# Fitting a nanobody to a helical surface of mixed chemistry

How can a binder cover oily side chains without stranding the charged ones beside them? This site on a YlbF family regulator from Bacillus mixes leucines and phenylalanines with glutamates and glutamines, mostly along helices. Burying the first kind is generally favorable, while the second needs new partners when it loses water.

The target sequence is: MKALLEQGPALETIIRGSREYQLLRKLAAEINADPAARQLIEDFRSIHHLLQEKQIRGENLSPADIQKLQVLESGLMQNPKTASYLQAEEQIFQAIQELNMMLARPMDEIYSGV

The starting nanobody is: EVQLVESGGGLVQPGGSLRLSCAASGFFFILASMSWVRQAPGKGLEWIGRISFLSIKSYNPSLKSLVTISRDNSKNTLYLQMNSLRAEDTATYYCAKEADGSGGLGLSGGFDYWGQGTTVTVSS

This is the structural model for those sequences.
């Protein structure tokens, strides 16, 4: 397992040097400097958290809850800074998911009885 | 209790198309990011793609031209459209709920719930 862990720093360097990561850092700084974009993310995080708490308590979502969530989601996609941030974030997440699935394949083969 | 039930699998000829469905219950589907994963006989799991709770999609690059993921939040249903199917696309197809991320902007992580799968066989 030591040899596997020794590859970690190289993967980290690749992520840090990627166009997607550099764009994500730039957009994060631009969002933080833009009160409207920052507020949009804060409002979305707040409603998402509130609705997750409703789920834990066994409460139902109201039509008003759903509409508020949809309005904020639309706002995130219409704001150029937050929309670009979300796309860059997704590209990095997609690559990490593919890597995780590749690394898990040897164990999955054992669990499937091959 | 969380349940994910895949359907729409079956036998299809090479070059054919198939649409898989995943019916979700027991959680707020509109807050969840969802994935499709497949496992060919005798092989490990292969990630197909995902759709976030914001409906942002991403795909395994080797499959991107063959698949389309969509969701219908009013029906709590995830879809996988597959086109130009080949023998190597024979597999059991699973939908998976991604683990709840912190706030949804910065998701990372694995899957906390899986369906039982639906089998697709591509053969003449």
């Amino acid at each position: 397992m030591k040899a596997l862990l020794e590859q970690g720093p190289a993967l980290e360097t690749i992520i840090r040097g990627s166009r997607e990561y550099q764009l994500l850092r730039k957009l994060a700084a631009e969002i933080n400097a833009d009160p409207a974009a920052r507020q949009l993310i804060e409002d979305f995080r707040s409603i998402h958290h509130l609705l997750q708490e409703k789920q834990i308590r066994g409460e139902n979502l109201s039509p008003a809850d759903i509409q508020k969530l949809q309005v904020l989601e639309s706002g995130l996609m219409q704001n150029p800074k937050t929309a670009s941030y979300l796309q860059a974030e997704e590209q990095i997440f997609q690559a990490i998911q593919e890597l995780n699935m590749m690394l898990a394949r040897p164990m999955d083969e054992i669990y499937s009885g091959v | 209790e969380v349940q994910l039930v895949e359907s729409g699998g079956g036998l299809v000829q090479p070059g054919g198309s198939l649409r898989l469905s995943c019916a979700a219950s027991g959680f707020f589907f509109i807050l969840a990011s969802m994935s499709w994963v497949r496992q060919a006989p005798g092989k490990g799991l292969e990630w197909i793609g995902r759709i976030s709770f914001l409906s942002i999609k991403s795909y395994n690059p080797s499959l991107k031209s063959l698949v389309t993921i969509s969701r219908d939040n009013s029906k709590n249903t995830l879809y996988l459209q597959m086109n130009s199917l080949r023998a190597e696309d024979t597999a059991t197809y699973y939908c998976a709920k991604e683990a709840d991320g912190s706030g949804g902007l910065g998701l990372s992580g694995g899957f906390d719930y899986w369906g039982q799968g639906t089998t697709v066989t591509v053969s003449s």

All structures and binding outcomes here come from a predictive model, and none is measured. Residues are numbered sequentially along each chain, and edited residues always belong to the nanobody, whose binding loops are CDR1, CDR2 and CDR3. Each round is compared with the working design, the best so far, and its edits carry forward only if it ranks higher.

## Round 1

In CDR1, Phe28 lies against target Lys54, Gln55, Asn60 and Leu61, with a backbone hydrogen bond to Gln55. In CDR3, Ser108 grazes target Phe93. What does Phe28→Thr/Ser108→Gly do?

The variant is predicted to bind worse and has no reliable placement on the target. Threonine probably covers less surface than the ring, though the glycine may also contribute.

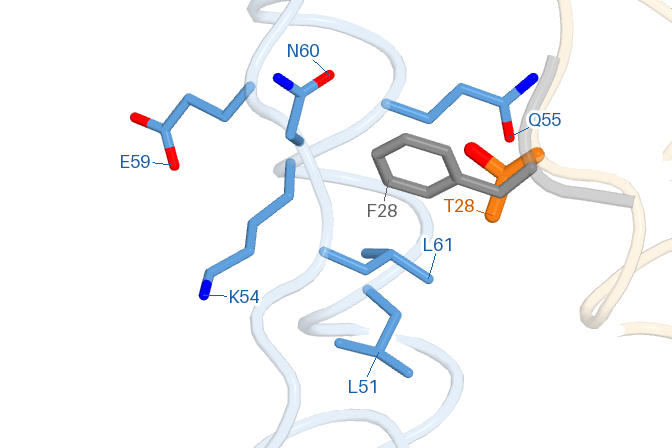
Phe28→Thr, old side chain gray and new orange, with target residues including Gln55 and Leu61 in blue. Throughout, dashed lines are the polar contacts of just the one model drawn; the discussion ignores those that don't recur across predictions.

## Round 2

Lys57 in CDR2 only brushes target Glu90, and Gly103 in CDR3 has no consistent partner. How does Lys57→Asn/Gly103→Ser fare?

It ranks about the same. Asn57 still brushes target Glu90, Ser103 just reaches target Arg45, and binder Pro61 leaves target Glu98. Both edited positions appear peripheral.

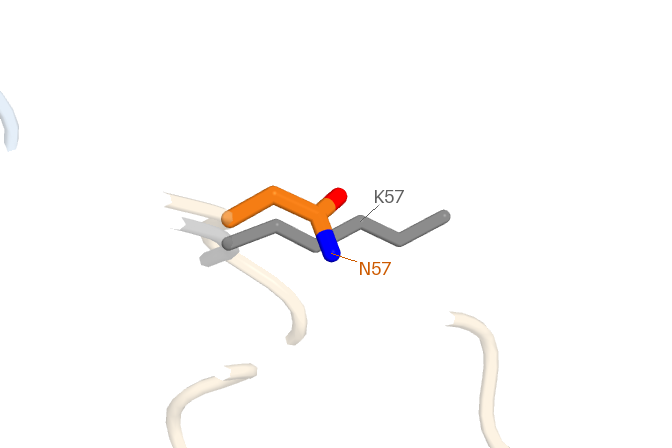
Lys57→Asn, with no target residue near enough to draw.

## Round 3

Phe28 covers the patch around target Gln55, while Leu105 in CDR3 meets target Ile41 and Leu86. What follows from Phe28→Thr/Leu105→Ser?

The design ranks lower, and its position is uncertain. Sharing Thr28 with round 1 casts suspicion on that edit, but neither round isolates it.

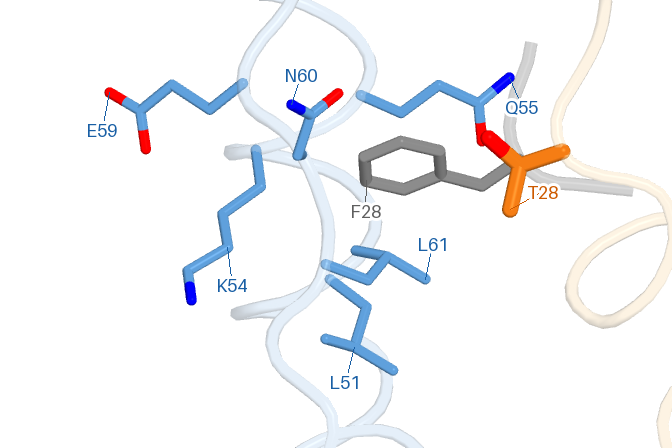
Phe28→Thr beside target Lys54, Gln55 and Leu61.

## Round 4

Ser58 in CDR2 hydrogen-bonds to target Glu90 and touches Gln94, while Ser108 skims target Phe93. What happens with Ser58→Arg/Ser108→Trp?

Predicted binding is worse, with no dependable complex to inspect. Arginine could pair with glutamate in principle, but either new side chain may be too bulky here.

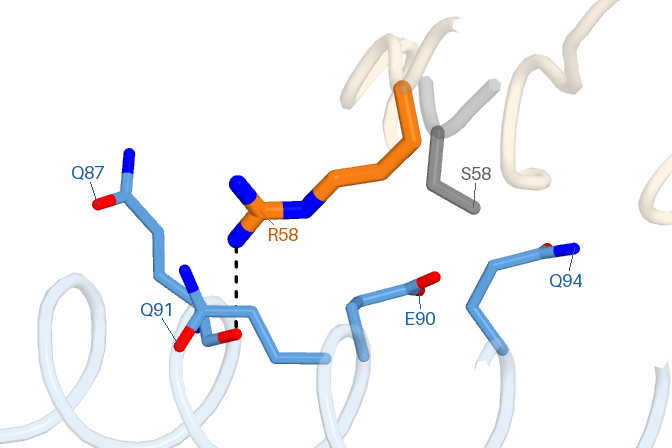
Ser58→Arg near target Gln87, Glu90 and Gln94.

## Round 5

Phe28 rests on the target's Leu61 patch, and Phe111 in CDR3 lightly contacts target Gln97 and Met101. Where does Phe28→Asp/Phe111→Gln rank?

It ranks lower and cannot be placed with confidence. Both aromatic rings give way to polar groups, so lost hydrophobic burial is a plausible cause.

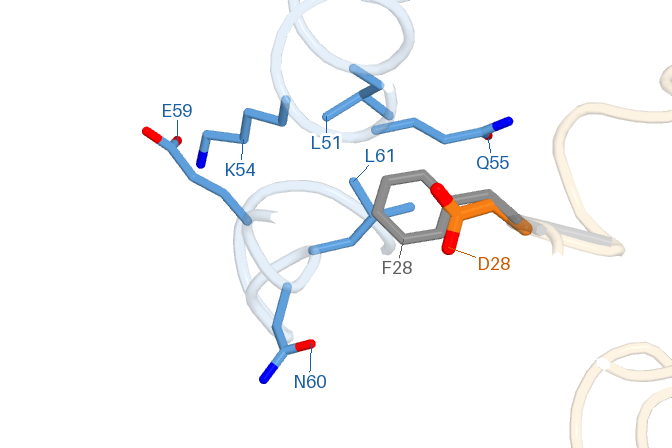
Phe28→Asp near target Gln55, Glu59 and Leu61.

## Round 6

Arg50 in CDR2 forms a salt bridge with target Glu90 and leans on Phe93. The binder's Glu98, in CDR3, grazes target Gln97. What comes of Arg50→Gly/Glu98→Gln?

The ranking is essentially unchanged. Gly50 has no lasting contact, and packing is lost between binder Ser58 and target Glu90, and between binder Pro61 and target Glu98. However, Gln98 meets target Phe93 and hydrogen-bonds to Gln94, which may offset those losses.

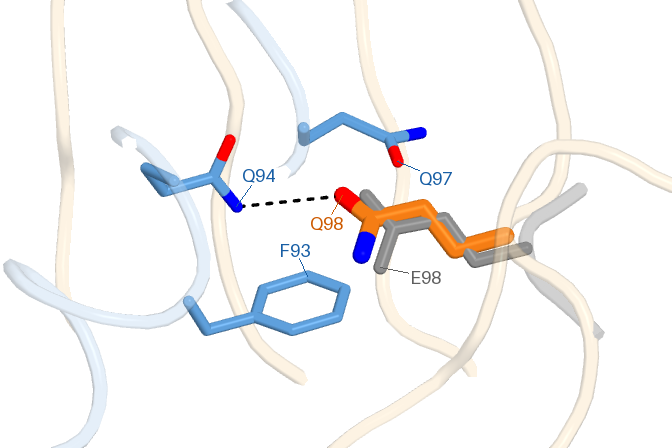
Glu98→Gln with target Phe93, Gln94 and Gln97.

## Round 7

Within CDR1, Phe28 contacts target Gln55 and its neighbors, and Leu31 sits against target Leu51 and Gln52. How does Phe28→His/Leu31→Met compare?

It is predicted to bind worse, and its contacts are unresolved. Sizes change only modestly, suggesting that shape or polarity matters at one or both positions.

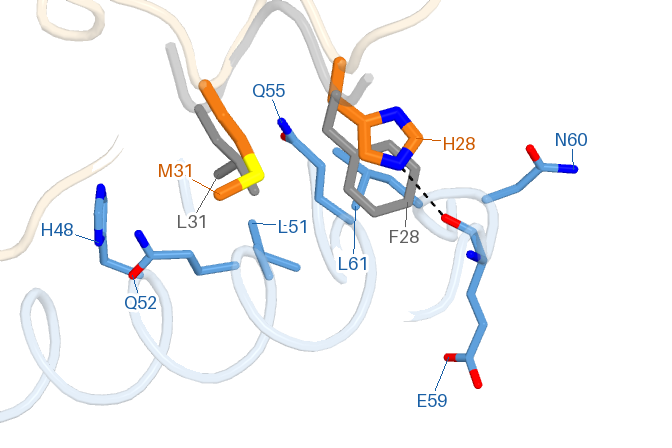
Phe28→His/Leu31→Met among target Leu51, Gln52, Gln55 and Leu61.

## Round 8

With Leu31 against target Leu51 and Gln52, what does Leu31→Lys do alone?

The variant ranks far lower and has no trustworthy pose. The likely cost is putting a charge where leucine supplied nonpolar packing.

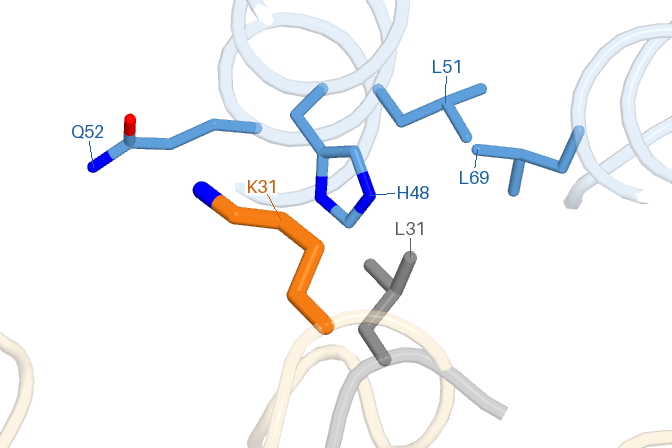
Leu31→Lys near target His48, Leu51, Gln52 and Leu69.

## Round 9

Neither Gly104 nor Leu107 in CDR3 holds a steady contact. What is the effect of Gly104→Ile/Leu107→Phe?

The pair is predicted to bind better and enters the working design. Ile104 nestles against target Ile41 and Tyr85, with a backbone hydrogen bond to Glu89, while Phe107 meets target Phe93. Added hydrophobic burial probably helps, though the credit cannot be divided.

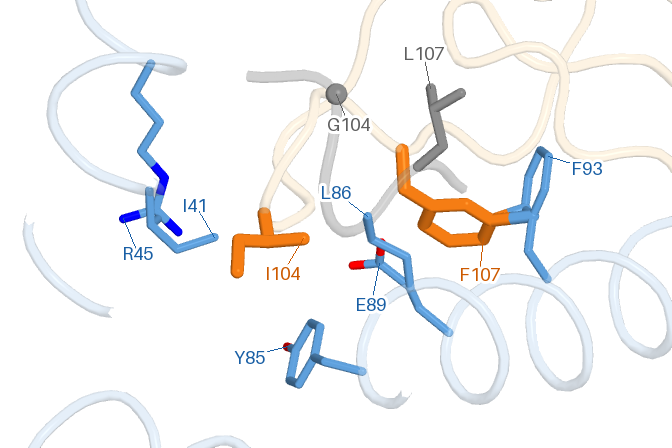
Gly104→Ile/Leu107→Phe, the old binder overlaid on the new pose, with target Ile41, Tyr85, Glu89 and Phe93.

## Round 10

Phe28 spans target Lys54, Gln55, Asn60 and Leu61, and Phe107 touches target Phe93. How does Phe28→Tyr/Phe107→Val fare?

It ranks lower. Tyr28 adds a hydrogen bond to the target's Glu59 backbone but leaves Lys54 and Asn60. Val107 still touches target Phe93, while binder Leu31 loses target Gln52. The new bond may not repay the reduced packing.

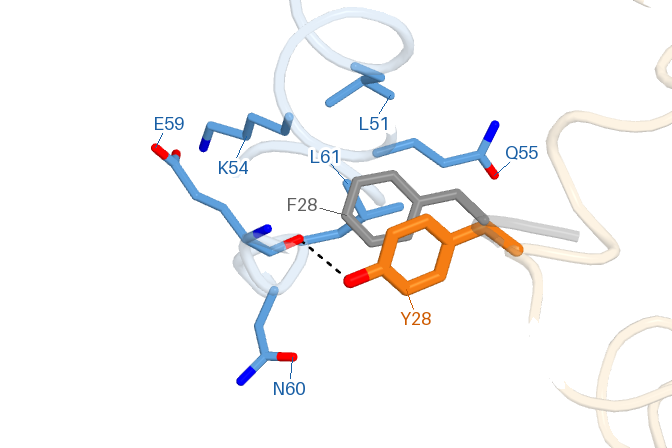
Phe28→Tyr with target Gln55, Glu59 and Leu61.

## Round 11

Leu54 in CDR2 currently contacts target Glu73 and Leu86. What does Leu54→Phe change?

Predicted binding stays about level, so leucine remains. The ring keeps those partners and adds target Phe44 and Leu76, a reminder that broader contact need not improve a design.

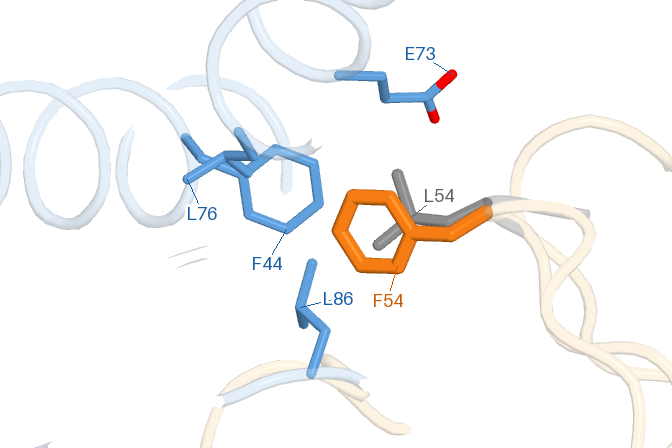
Leu54→Phe among target Phe44, Glu73, Leu76 and Leu86.

## Round 12

Ser52 in CDR2 lacks a regular partner, and Asp100 in CDR3 skims target Gln52. Where does Ser52→Asn/Asp100→Gly land?

It ranks roughly even. Asn52 grazes target Glu90, and Gly100 has no stable contact. Binder Leu31, Phe53 and Leu105 lose target Gln52, His48 and Leu86, respectively; the contacts do not explain why this is tolerated.

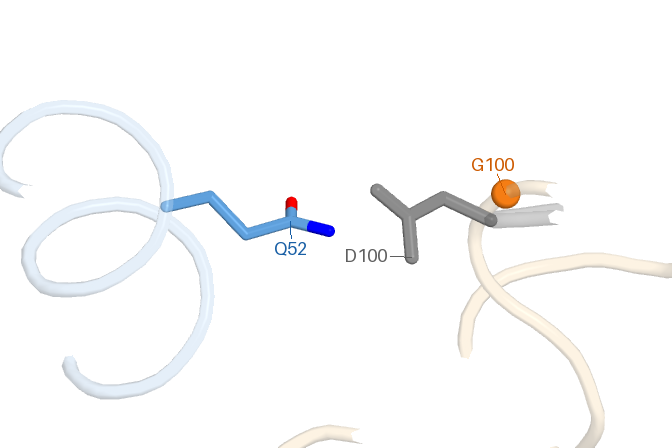
Asp100→Gly beside target Gln52.

## Round 13

Leu31 still meets target Leu51 and Gln52, and Lys57 brushes target Glu90. What results from Leu31→Lys/Lys57→Arg?

The variant is predicted to bind far worse, with no convincing placement. This echoes round 8 and points to Lys31 as the likely cause.

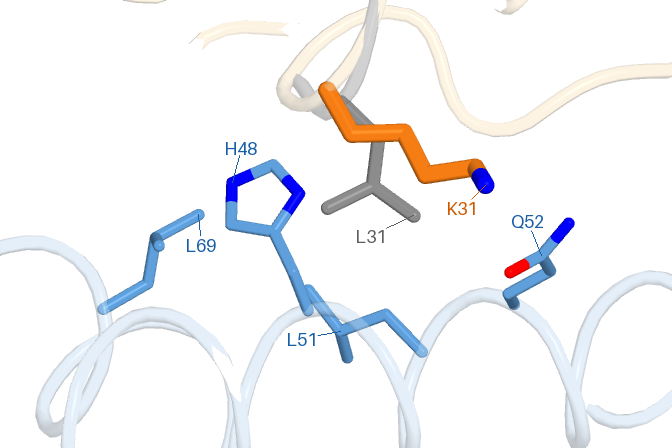
Leu31→Lys with target His48, Leu51 and Gln52.

## Round 14

Arg50 pairs with target Glu90 and lies against Phe93, which binder Ser108 also grazes. What does Arg50→Asn/Ser108→Trp bring?

It ranks lower, and its interface is unresolved. Losing the salt bridge without compensation could be responsible, as could the bulky tryptophan shared with round 4.

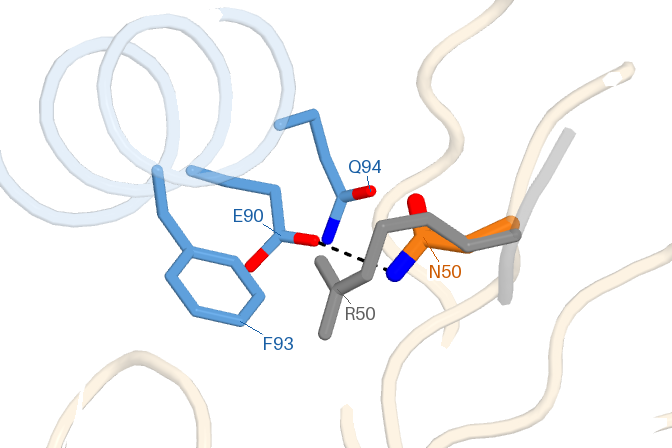
Arg50→Asn near target Glu90, Phe93 and Gln94.

## Round 15

Phe53 in CDR2 rests against target Phe44 and His48. How does Phe53→Lys compare?

It ranks higher, and Lys53 joins the working design. Lysine keeps contact with target His48 and adds a hydrogen bond to it. Elsewhere, binder Trp47 and Phe107 gain target Gln97, and binder Phe111 gains target Met101. A long chain with a polar tip may suit the histidine and let the nanobody settle more closely.

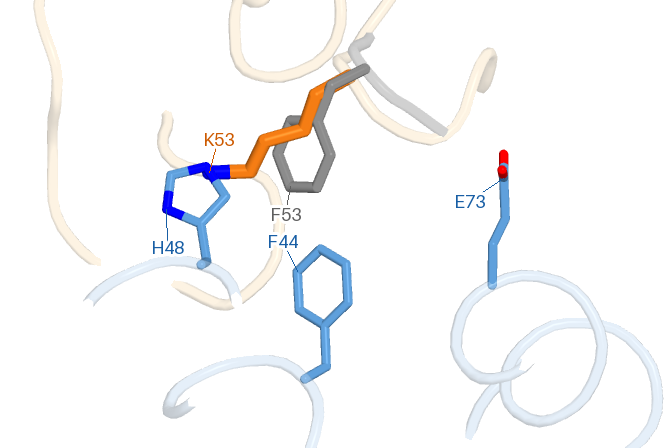
Phe53→Lys with target Phe44, His48 and Glu73.

## Round 16

Phe28 covers the target's Gln55 patch, and Arg50 bridges to target Glu90. What happens with Phe28→Leu/Arg50→Gly?

Predicted binding is far worse, and no reliable pose emerges. Leucine may be a poor substitute for the ring, and Gly50 lacks the Gln98 that accompanied it in round 6. Their shares cannot be separated.

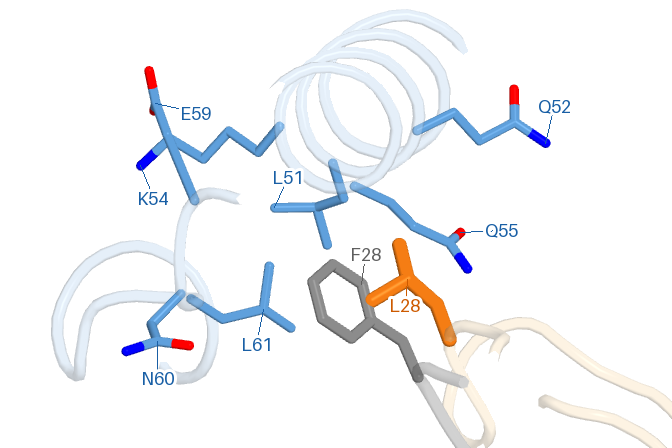
Phe28→Leu near target Lys54, Gln55 and Leu61.

## Round 17

In CDR3, Ser102 skims target Phe93, and Leu105 now lies against target Leu86 and Glu90. Where does Ser102→Ile/Leu105→Ser rank?

It ranks far higher, and both edits are kept. Ser105 hydrogen-bonds to target Glu89 and touches Phe93, while Ile102 has no steady partner. A small hydroxyl plausibly suits this acidic stretch, though isoleucine might help by shaping the loop. Ser105 also appeared in round 3, but alongside Thr28 and in an earlier CDR3.

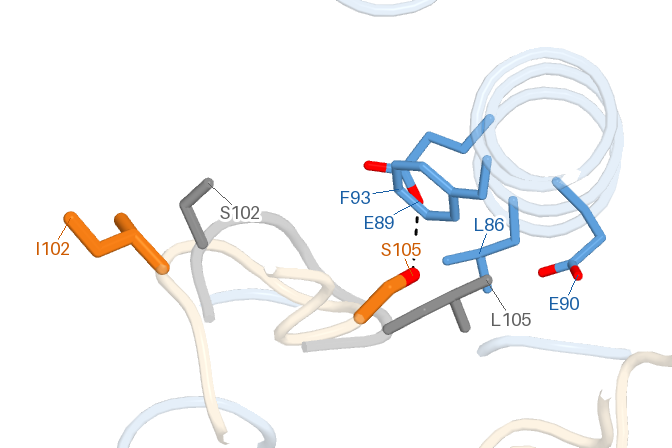
Ser102→Ile/Leu105→Ser with target Leu86, Glu89, Glu90 and Phe93.

## Round 18

Leu54 touches target Phe44, Glu73 and Leu86, and binder Glu98 just reaches target Gln97. What follows from Leu54→Phe/Glu98→His?

The variant is predicted to bind worse. Phe54 adds target Leu76, and His98 still only grazes target Gln97. Despite gains elsewhere, binder Gly109 loses its backbone hydrogen bond to target Asn100, and binder Phe111 leaves target Gln97 and Met101. Since Phe54 was neutral earlier, histidine may be unsettling CDR3, although the working design has changed since then.

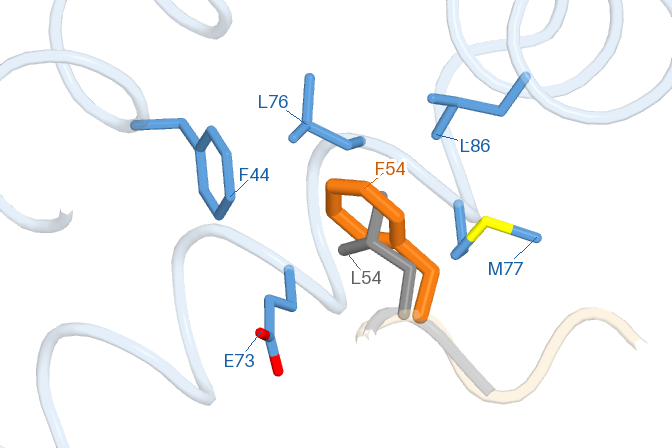
Leu54→Phe near target Phe44, Glu73, Leu76 and Leu86.

## Round 19

Arg50 still holds its salt bridge with target Glu90. What does Arg50→His do alone?

It ranks far lower. His50 hydrogen-bonds to target Glu90, but the salt bridge is gone. Binder Ile104 and Ser105 gain contacts, while binder Phe111 loses target Met101. The shorter, mostly neutral histidine probably cannot replace the charge pair, whose loss was tolerated only alongside binder Gln98.

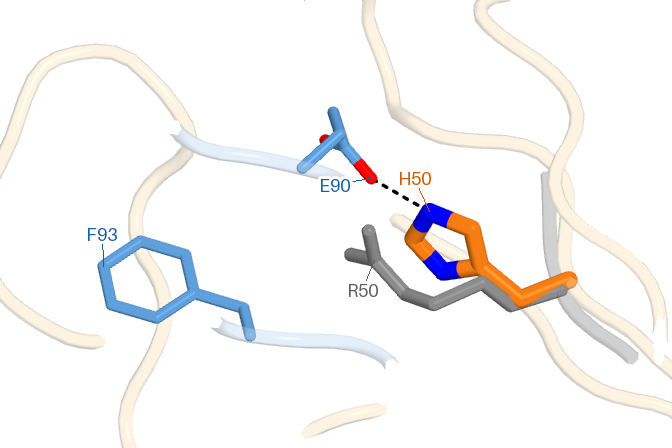
Arg50→His beside target Glu90 and Phe93.

## What this target wants

The best design carries Phe53→Lys/Ser102→Ile/Gly104→Ile/Leu105→Ser/Leu107→Phe and is predicted to bind far better than the start.

Its sequence is: EVQLVESGGGLVQPGGSLRLSCAASGFFFILASMSWVRQAPGKGLEWIGRISKLSIKSYNPSLKSLVTISRDNSKNTLYLQMNSLRAEDTATYYCAKEADGIGISGFSGGFDYWGQGTTVTVSS

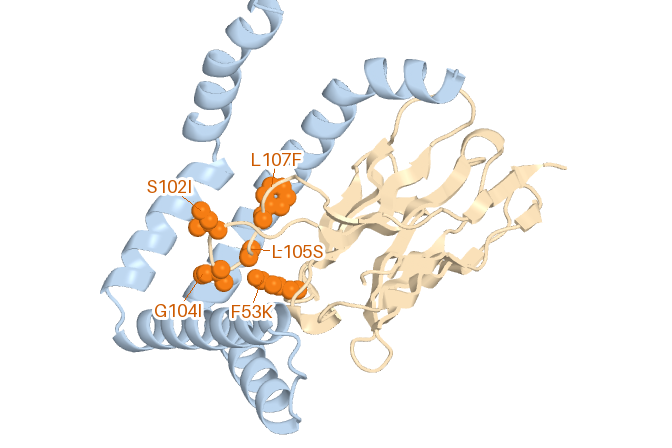
The final complex, target pale blue and binder pale orange, with side chains that differ from the start as orange spheres.

In CDR1, the predictions favor nonpolar anchors: Phe28 over target Gln55 and Leu61, and Leu31 against target Leu51. In CDR2, they favor long, basic side chains with specific partners, Arg50 for target Glu90 and Lys53 for target His48. Leucine suffices at binder position 54, and the small Ser58 supplies another hydrogen bond to target Glu90.

In CDR3, they favor mixed chemistry. Hydrophobic Ile104 ends up on target Ile41, Phe44 and Leu76, and Phe107 on target Phe93, Ile96 and Gln97. Between them, polar Ser105, which arrived with Ile102, bonds to target Glu89. Framework Leu45 and Trp47 extend the interface around target Met101, though no edit tests them.

The predictions argue most directly against lysine at binder position 31 and histidine at 50. They also discourage replacing Phe28 or placing tryptophan at 108, although that evidence comes only from paired edits.